# Editing a nanobody against PqqD

The starting design was a nanobody modelled against a largely helical face of coenzyme PQQ synthesis protein D (PqqD) from Bacteroidaceae. All structures and binding effects here came from prediction, and none was measured.

Target: MYRVKPGYTLEDIAGQKVLMAPAIGTVDYTKMLVLSESAALVVNCLREKALSFDELVRVLLEEYEIDEATVSGELAVLLEQLDDLKILL

Starting nanobody: QVQLVESGGGLVQAGGSLRLSCAASESISSFNAMGWFRQAPGPEREFVATIYMSSGSTYYRNSVKGRFTISRDNAKNTVYLQMNNMKPEDTAVYYCAAARSIGLFHSGDYDYWGQGTQVTVSS

The predicted pose of the binder on its target:
Amino acid sequence: MYRVKPGYTLEDIAGQKVLMAPAIGTVDYTKMLVLSESAALVVNCLREKALSFDELVRVLLEEYEIDEATVSGELAVLLEQLDDLKILL
Amino acid sequence: QVQLVESGGGLVQAGGSLRLSCAASESISSFNAMGWFRQAPGPEREFVATIYMSSGSTYYRNSVKGRFTISRDNAKNTVYLQMNNMKPEDTAVYYCAAARSIGLFHSGDYDYWGQGTQVTVSS
Repeated sequence: MYRVKPGYTLEDIAGQKVLMAPAIGTVDYTKMLVLSESAALVVNCLREKALSFDELVRVLLEEYEIDEATVSGELAVLLEQLDDLKILL
Repeated sequence: QVQLVESGGGLVQAGGSLRLSCAASESISSFNAMGWFRQAPGPEREFVATIYMSSGSTYYRNSVKGRFTISRDNAKNTVYLQMNNMKPEDTAVYYCAAARSIGLFHSGDYDYWGQGTQVTVSS
């Protein structure tokens, strides 16, 4: 199961989806992550509740006309990137 | 601002090989990923291959695995697509694309695009 840590916010800045870390005191703009539109969809789902890998694949397949192998591969890369940045619980 | 220029397209016989190049106007290490898409006569650009700049990891559409290889040369700011054992169904305009954002599932997730180069595979 995957979940985004509490306090992360998703902002629309200059036409880009930007994930912002929770502020402790002053805002730290060096902790901004630029997401694609598809990644913003995934992150929003994971900000609301915990989802499995297969559930996330299903979300993407329902939203986009992409083959399952491509979705599974790219989703694994995205989740690894988020985990490396300590964004996931 | 960011410019991607494809080259190396042309006519090739079935079973032949062709190498595409995509030169970027800035350091390719500044991108999260670069990739190749193609558009046959018809409406859809289909994914071909992606390379992630940090890890060097590569991903391919199933129909080109084992035949196509994506690679990069950071010193030349260039990404390549080596296409071997080509088939008539590989005929398309091939586009280079790049993204700084993460989460790249389809063509709409890429930020920068080249002009395209025609590849034609004759039987």

Residues are numbered sequentially along each chain, without an antibody numbering scheme.

CDR3 made most of the contacts. Its Ile102 formed backbone hydrogen bonds with target Val34 and Ser36, and its Phe105 lay among target Leu60, Leu75 and Leu78. Binder His106 and Asp109 both hydrogen-bonded to target Ser38. From CDR2, Tyr52 bonded to target Glu74 and Tyr59 rested on the same helix, while CDR1 Asn32 bonded to target Gln81.

Each candidate was built on and compared with the best design so far, called the template.

## Tyr59Gln/Leu104Phe

Our calculations indicated that Tyr59Gln/Leu104Phe strongly disfavored complex formation. Binder Tyr59 had covered target Gly73 and Val77, while Leu104 only grazed target Glu74. No reliable pose emerged, so either the lost ring at 59 or the added bulk at 104 could have been responsible.

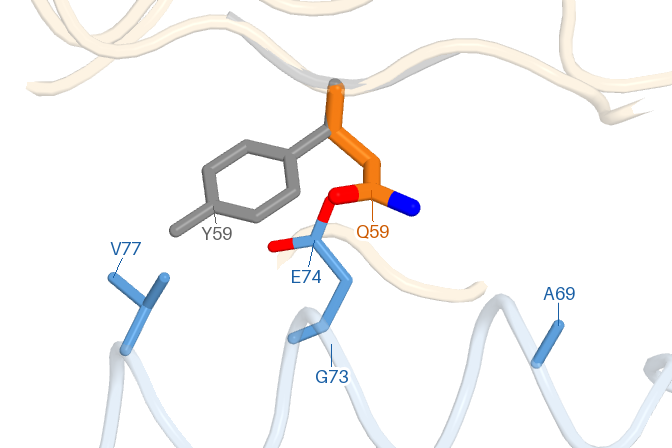
Tyr59Gln overlaid on the earlier pose, with the old side chain gray, the new one orange, and target Ala69, Gly73, Glu74 and Val77 blue. Only one of the repeated predictions is pictured each time, with dashes for its possible hydrogen bonds; the text goes by what most predictions agree on, which may be fewer bonds.

## His106Leu

With His106Leu included, the binder was predicted to fall far short of the template. Histidine had hydrogen-bonded to target Ser38 and leaned on target Tyr64 and Ile66. Leucine has neither polar atoms nor a flat ring, which may explain why this candidate could not be placed confidently.

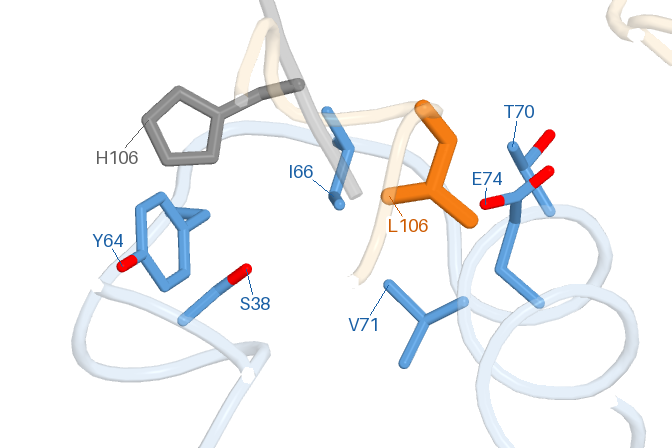
His106Leu beside target Ser38, Tyr64 and Ile66.

## Phe105Pro

As far as predicted binding went, Phe105Pro was neutral. Phenylalanine had touched target Ser38, Leu60, Glu74, Leu75 and Leu78, whereas proline reached only Glu74 and Val77. New contacts may have compensated, as binder Leu104 settled against target Ser38 and Glu74, and binder Tyr52 met target Gln81 while losing its hydrogen bond. The edit was not kept.

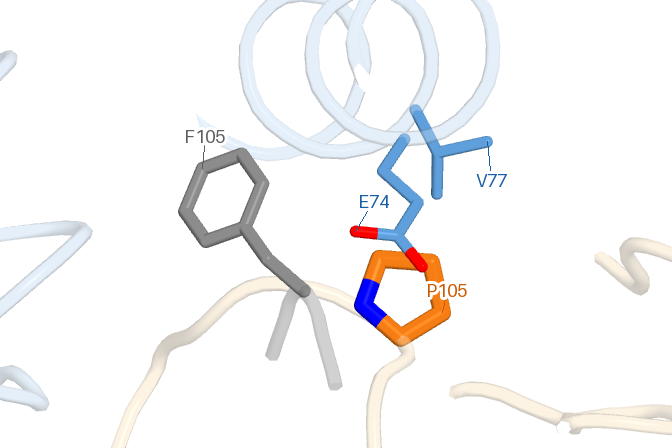
Phe105Pro near target Glu74 and Val77, with the old binder overlaid on the new pose.

## Asp109Thr

The computed verdict on Asp109Thr was strongly detrimental. Aspartate had sat against target Ser36 and bonded to both the backbone and side chain of target Ser38. A carboxylate suits such a spot at the start of a helix, where backbone NH groups are exposed. Neutral threonine probably could not substitute, and no dependable pose was found.

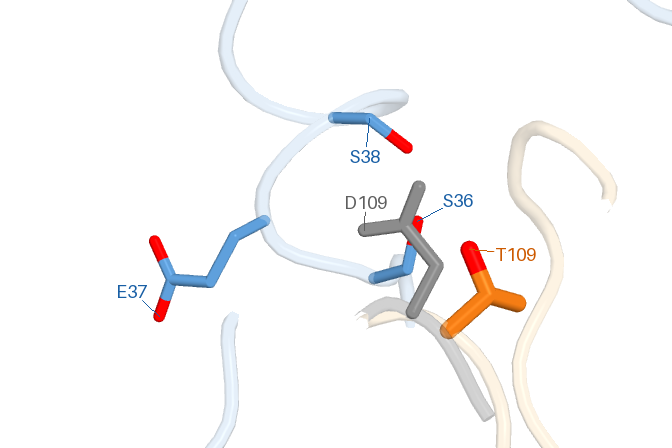
Asp109Thr beside target Ser36, Glu37 and Ser38.

## Ile102Tyr

The modelled interaction with the target benefited from Ile102Tyr, and this candidate became the template. Tyrosine kept the backbone bonds to target Val34 and Ser36 and the packing against Leu33 and Gln81, but gave up target Leu35 and Leu78. Those contacts did not explain the gain, though they showed that the backbone pairing could survive a larger side chain.

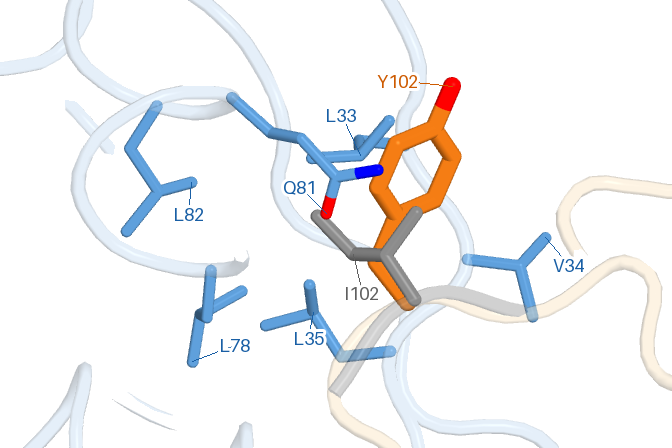
Ile102Tyr among target Leu33, Leu35, Leu78 and Gln81.

## Tyr102Leu/Ser107Gly

Calculations indicated that Tyr102Leu/Ser107Gly heavily disfavored the complex. Leucine restored contact with target Leu35 and Leu78, and Gly107 brushed target Ile66, where serine had made no lasting contact. Elsewhere, binder Gly103 lost its bond to target Ser36, and binder Phe105 left target Ser38 and Leu60. Glycine may have loosened the loop, but this pair alone could not separate the two edits.

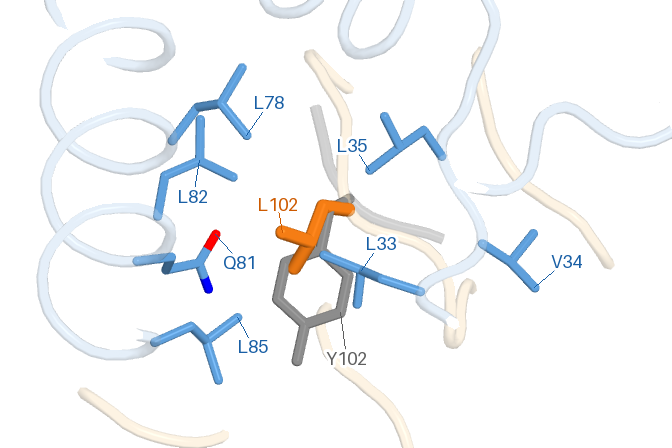
Tyr102Leu among target Leu33, Leu35, Leu78 and Gln81.

## His106Phe

Carrying His106Phe, the binder was expected to underperform the template by a wide margin. The new ring touched target Ser38, Leu60, Tyr64, Ile66 and Glu74, but histidine's hydrogen bond to Ser38 was gone. In this version of the loop, broader packing apparently did not make up for that bond.

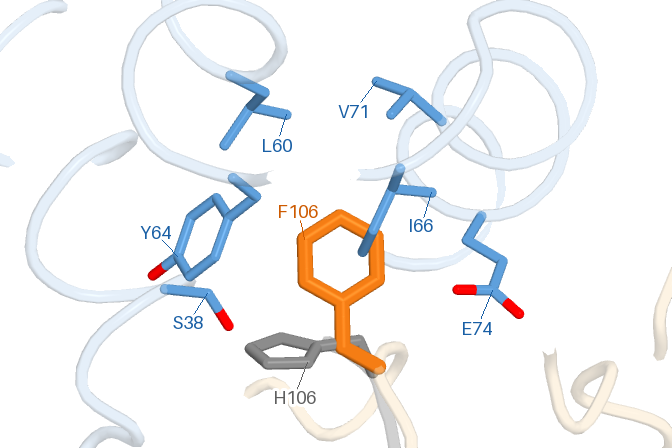
His106Phe near target Ser38, Leu60, Tyr64 and Ile66, with the old binder overlaid on the new pose.

## Thr50His/Tyr59Ile/Gly103His

For predicted binding, Thr50His/Tyr59Ile/Gly103His was highly detrimental. In the template, Thr50 had bonded to target Glu74, Tyr59 had covered target Val77, and the Gly103 backbone had bonded to target Ser36. The candidate gave no trustworthy pose. Crowding from two histidines in place of small residues was plausible, but no edit could be singled out.

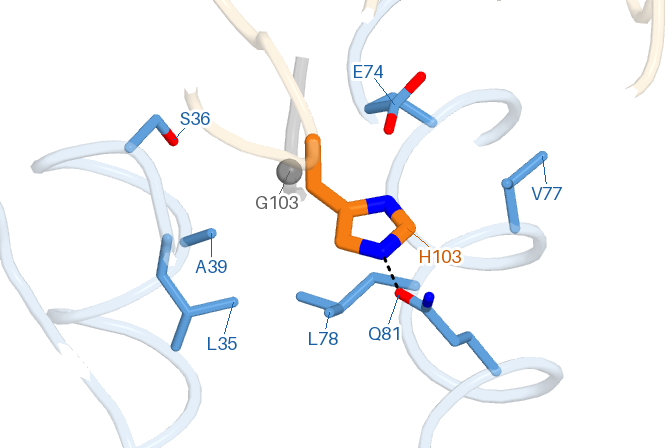
Gly103His near target Leu35, Ser36, Ala39 and Leu78.

## Ser107Gly

Ser107Gly was assessed alone, and the computed verdict was strongly detrimental. Neither residue held a steady target contact, yet neighboring binder His106 lost its packing against target Tyr64. Glycine's extra backbone freedom may have made the bound loop shape harder to hold. This edit could therefore have accounted for the earlier Tyr102Leu/Ser107Gly result.

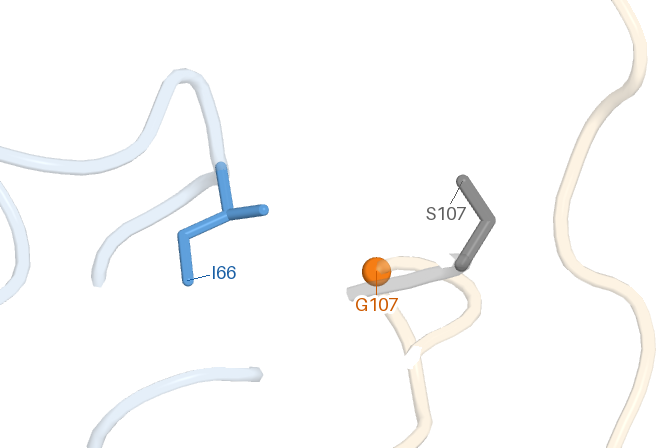
Ser107Gly near target Ile66.

## Tyr52His/Gly103Leu/His106Phe

The predicted interaction suffered badly with Tyr52His/Gly103Leu/His106Phe. The three original residues had hydrogen-bonded to target Glu74, Ser36 and Ser38, respectively, and their replacements offered only packing. The pose shifted, with His52 and Leu103 both against target Gln81, which lost its bond to binder Asn32. Giving up so many directional bonds probably outweighed the new contacts.

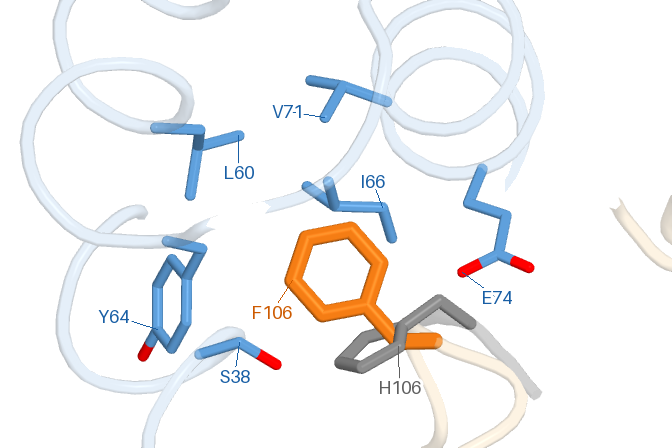
His106Phe near target Ser38, Tyr64, Ile66 and Val71, with the old binder overlaid on the new pose.

## Phe105Leu

Our calculations indicated that Phe105Leu sharply disfavored complex formation. Phenylalanine had occupied the patch around target Leu60, Leu75 and Leu78, and the leucine candidate had no convincing pose. Since proline had been tolerated on the earlier template, losing the ring was an incomplete explanation. Perhaps proline supported an alternative loop shape that leucine could not.

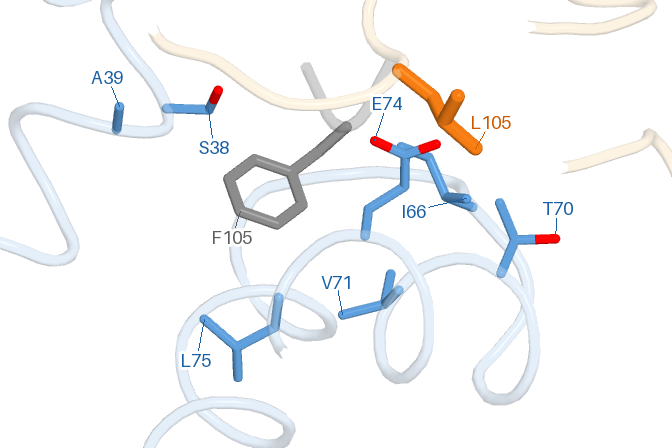
Phe105Leu near target Ser38, Glu74 and Leu75.

## Ser101Ala/His106Phe/Tyr110Ala

With Ser101Ala/His106Phe/Tyr110Ala, the binder was predicted to outbind the template, and all three edits were carried forward. Ala101 kept serine's contacts with target Val34 and Leu35, while position 110 had no stable contact before or after. Phe106 lost the bond to target Ser38 but lay against target Tyr64, Ile66, Thr70, Val71 and Glu74, with its backbone bonded to Glu74.

The loop also sat differently. Binder Leu104 now covered target Ser38, Leu60 and Leu78, and binder Phe105 contributed a backbone bond to target Glu74. Because His106Phe alone had fared poorly, one or both alanines probably enabled this arrangement.

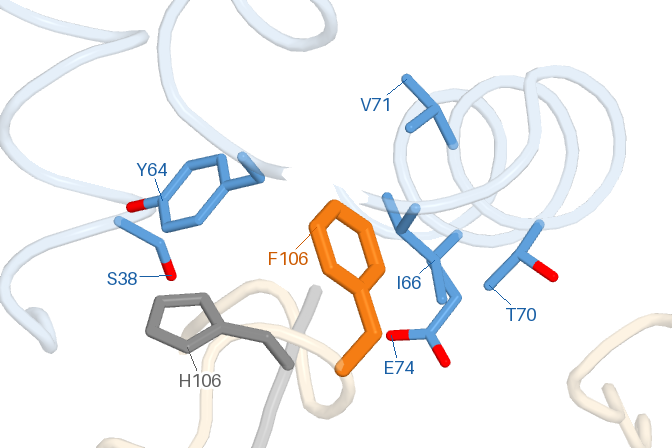
His106Phe among target Tyr64, Ile66, Thr70, Val71 and Glu74.

## Tyr59Ser/Phe105Leu/Phe106Arg

As far as modelled binding went, Tyr59Ser/Phe105Leu/Phe106Arg was severely detrimental. It removed the Tyr59 ring from target Gly73, Glu74 and Val77, and changed both CDR3 residues whose backbones bonded to Glu74. Charged arginine seemed a poor match for the surface around target Ile66 and Val71, but without a reliable pose the cause stayed open.

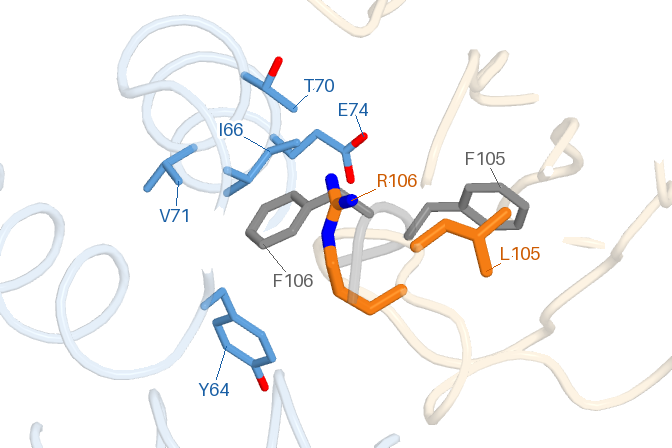
Phe106Arg and Phe105Leu overlaid on the earlier pose, near target Tyr64, Ile66, Val71 and Glu74.

## Tyr102Asn/Phe106Arg

The predicted verdict on Tyr102Asn/Phe106Arg was strongly detrimental. Tyr102 had rested on target Leu33, Gln81 and Leu85, and Phe106 on the patch around target Tyr64 and Ile66. Small polar and charged replacements probably suited these largely nonpolar surfaces poorly, though the candidate could not be placed well enough to tell.

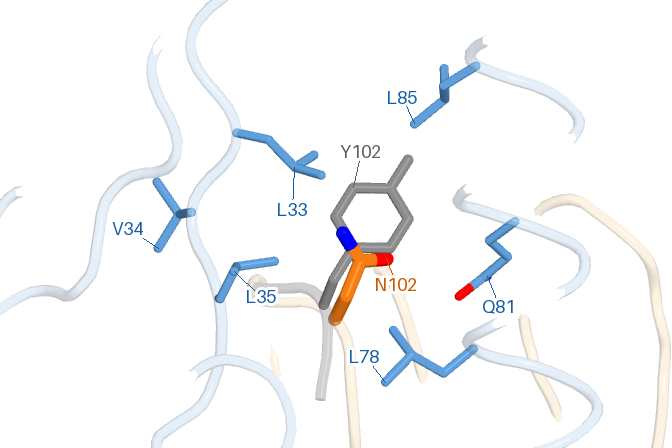
Tyr102Asn near target Leu33, Gln81 and Leu85.

## Tyr102Val/Phe106Tyr

The computed interaction suffered greatly with Tyr102Val/Phe106Tyr. Valine kept the backbone bonds and touched target Leu33 and Leu35, but no longer reached Gln81 or Leu85. Tyr106 reproduced phenylalanine's contacts, while framework Asn62 lost a backbone bond to target Asp67. Either the shorter reach at 102 or the cost of burying a hydroxyl at 106 could have mattered.

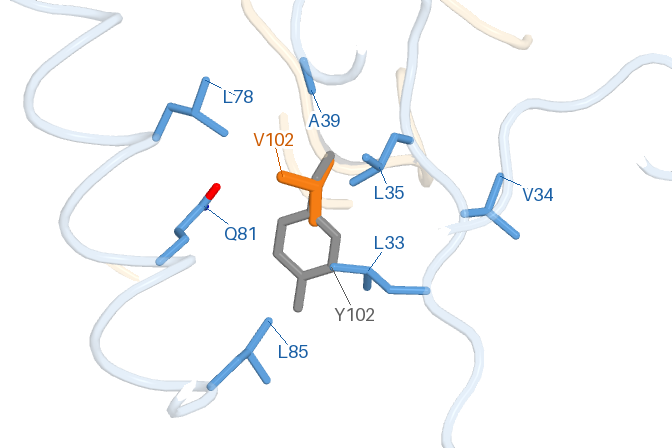
Tyr102Val near target Leu33, Leu35, Gln81 and Leu85.

## Met53Leu

Calculations indicated that Met53Leu was neutral toward complex formation. Neither side chain at this CDR2 position engaged the target consistently, so a conservative swap presumably had little to disturb. The template kept methionine.

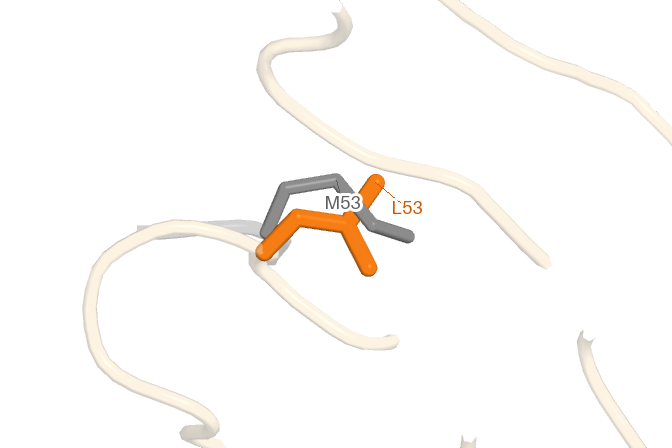
Met53Leu, with no target residue close enough to be drawn.

## Tyr59Leu/Leu104His/Phe106Gly

With Tyr59Leu/Leu104His/Phe106Gly included, the binder was expected to trail the template by a long way. Tyr59 had bonded to the backbone of target Gly73, Leu104 had touched target Leu60 and Leu78, and Phe106 had covered target Tyr64 and Ile66. No credible pose remained, plausibly because one hydrophobic CDR3 anchor became polar and the other lost its side chain.

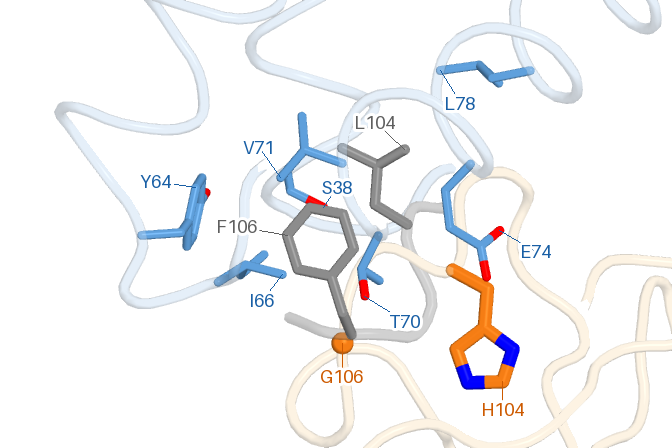
Leu104His and Phe106Gly near target Ser38, Tyr64, Ile66, Glu74 and Leu78.

## Tyr59Ile/Tyr102Leu

For predicted binding, Tyr59Ile/Tyr102Leu was beneficial, and both edits entered the template. Ile59 kept contact with target Gly73 and Glu74 and gained Thr70, giving up Val77 and the hydrogen bond to Gly73. Leu102 traded target Leu85 for Leu78 and kept its backbone bonds to target Ser36, though not to Val34.

Aliphatic side chains may have fitted the rearranged interface better, but neither edit was isolated. Both had appeared in earlier losing candidates, so a poor combination did not rule out its parts.

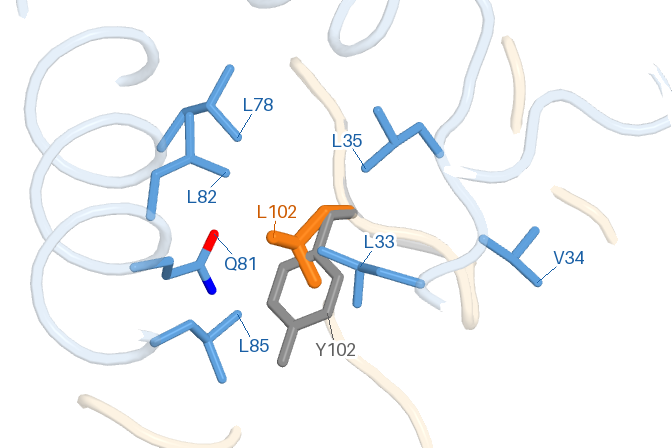
Tyr102Leu among target Leu33, Leu78, Gln81 and Leu85.

## Phe106Leu

The computed verdict on Phe106Leu was strongly detrimental. Leucine still touched target Tyr64 and Ile66 but lost Thr70, Val71 and Glu74, including the backbone bond, while binder Ala101 gained a contact with target Ser36. Hydrophobicity alone seemed insufficient, and the ring was probably needed to span the target's loop and adjacent helix.

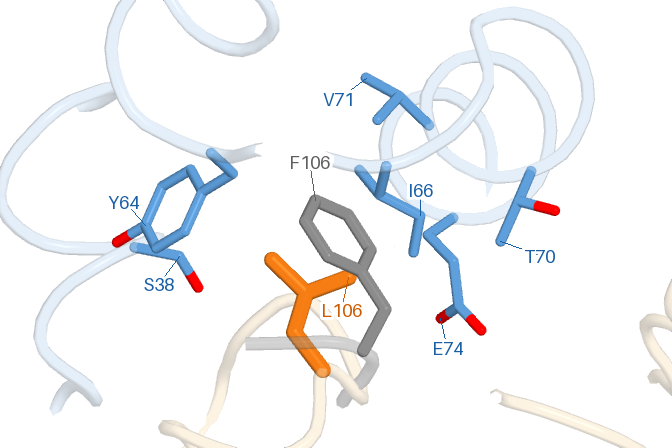
Phe106Leu among target Tyr64, Ile66, Thr70, Val71 and Glu74.

## The final design and what the target wants

The best design came from the Tyr59Ile/Tyr102Leu candidate. Relative to the start it carried Tyr59Ile/Ser101Ala/Ile102Leu/His106Phe/Tyr110Ala, and it was predicted to bind far better, with a confidently modelled interface.

Final nanobody: QVQLVESGGGLVQAGGSLRLSCAASESISSFNAMGWFRQAPGPEREFVATIYMSSGSTIYRNSVKGRFTISRDNAKNTVYLQMNNMKPEDTAVYYCAAARALGLFFSGDADYWGQGTQVTVSS

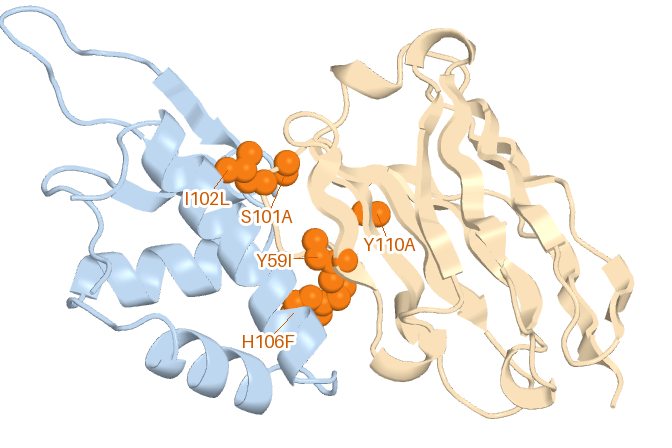
The final complex, with the target pale blue, the binder pale orange, and side chains that differ from the start as orange spheres.

The predictions favored three hydrophobic CDR3 anchors: Leu102 against target Leu33 and Leu78, Leu104 against target Leu60 and Leu78, and Phe106 spanning target Tyr64, Ile66 and Val71. Phenylalanine at 106 was favored only once it came with Ala101 and Ala110. Before that, histidine did better. Outside CDR3, binder Ile59 and Phe47 added nonpolar packing around target Thr70.

The favored design held these anchors within a set of hydrogen bonds. Target Glu74 bonded to binder Thr50, Tyr52 and the backbone at 105 and 106. Target Ser36 paired with the backbone at 102, binder Asp109 met the start of the adjacent helix, and binder Asn32 bonded to target Gln81.

On the templates tried, the predictions argued against glycine at 107, threonine at 109 and leucine at 105 or 106. Less conclusively, because the edits came in combinations, they also disfavored bulk at 103, short side chains at 102, and arginine, tyrosine or glycine at 106.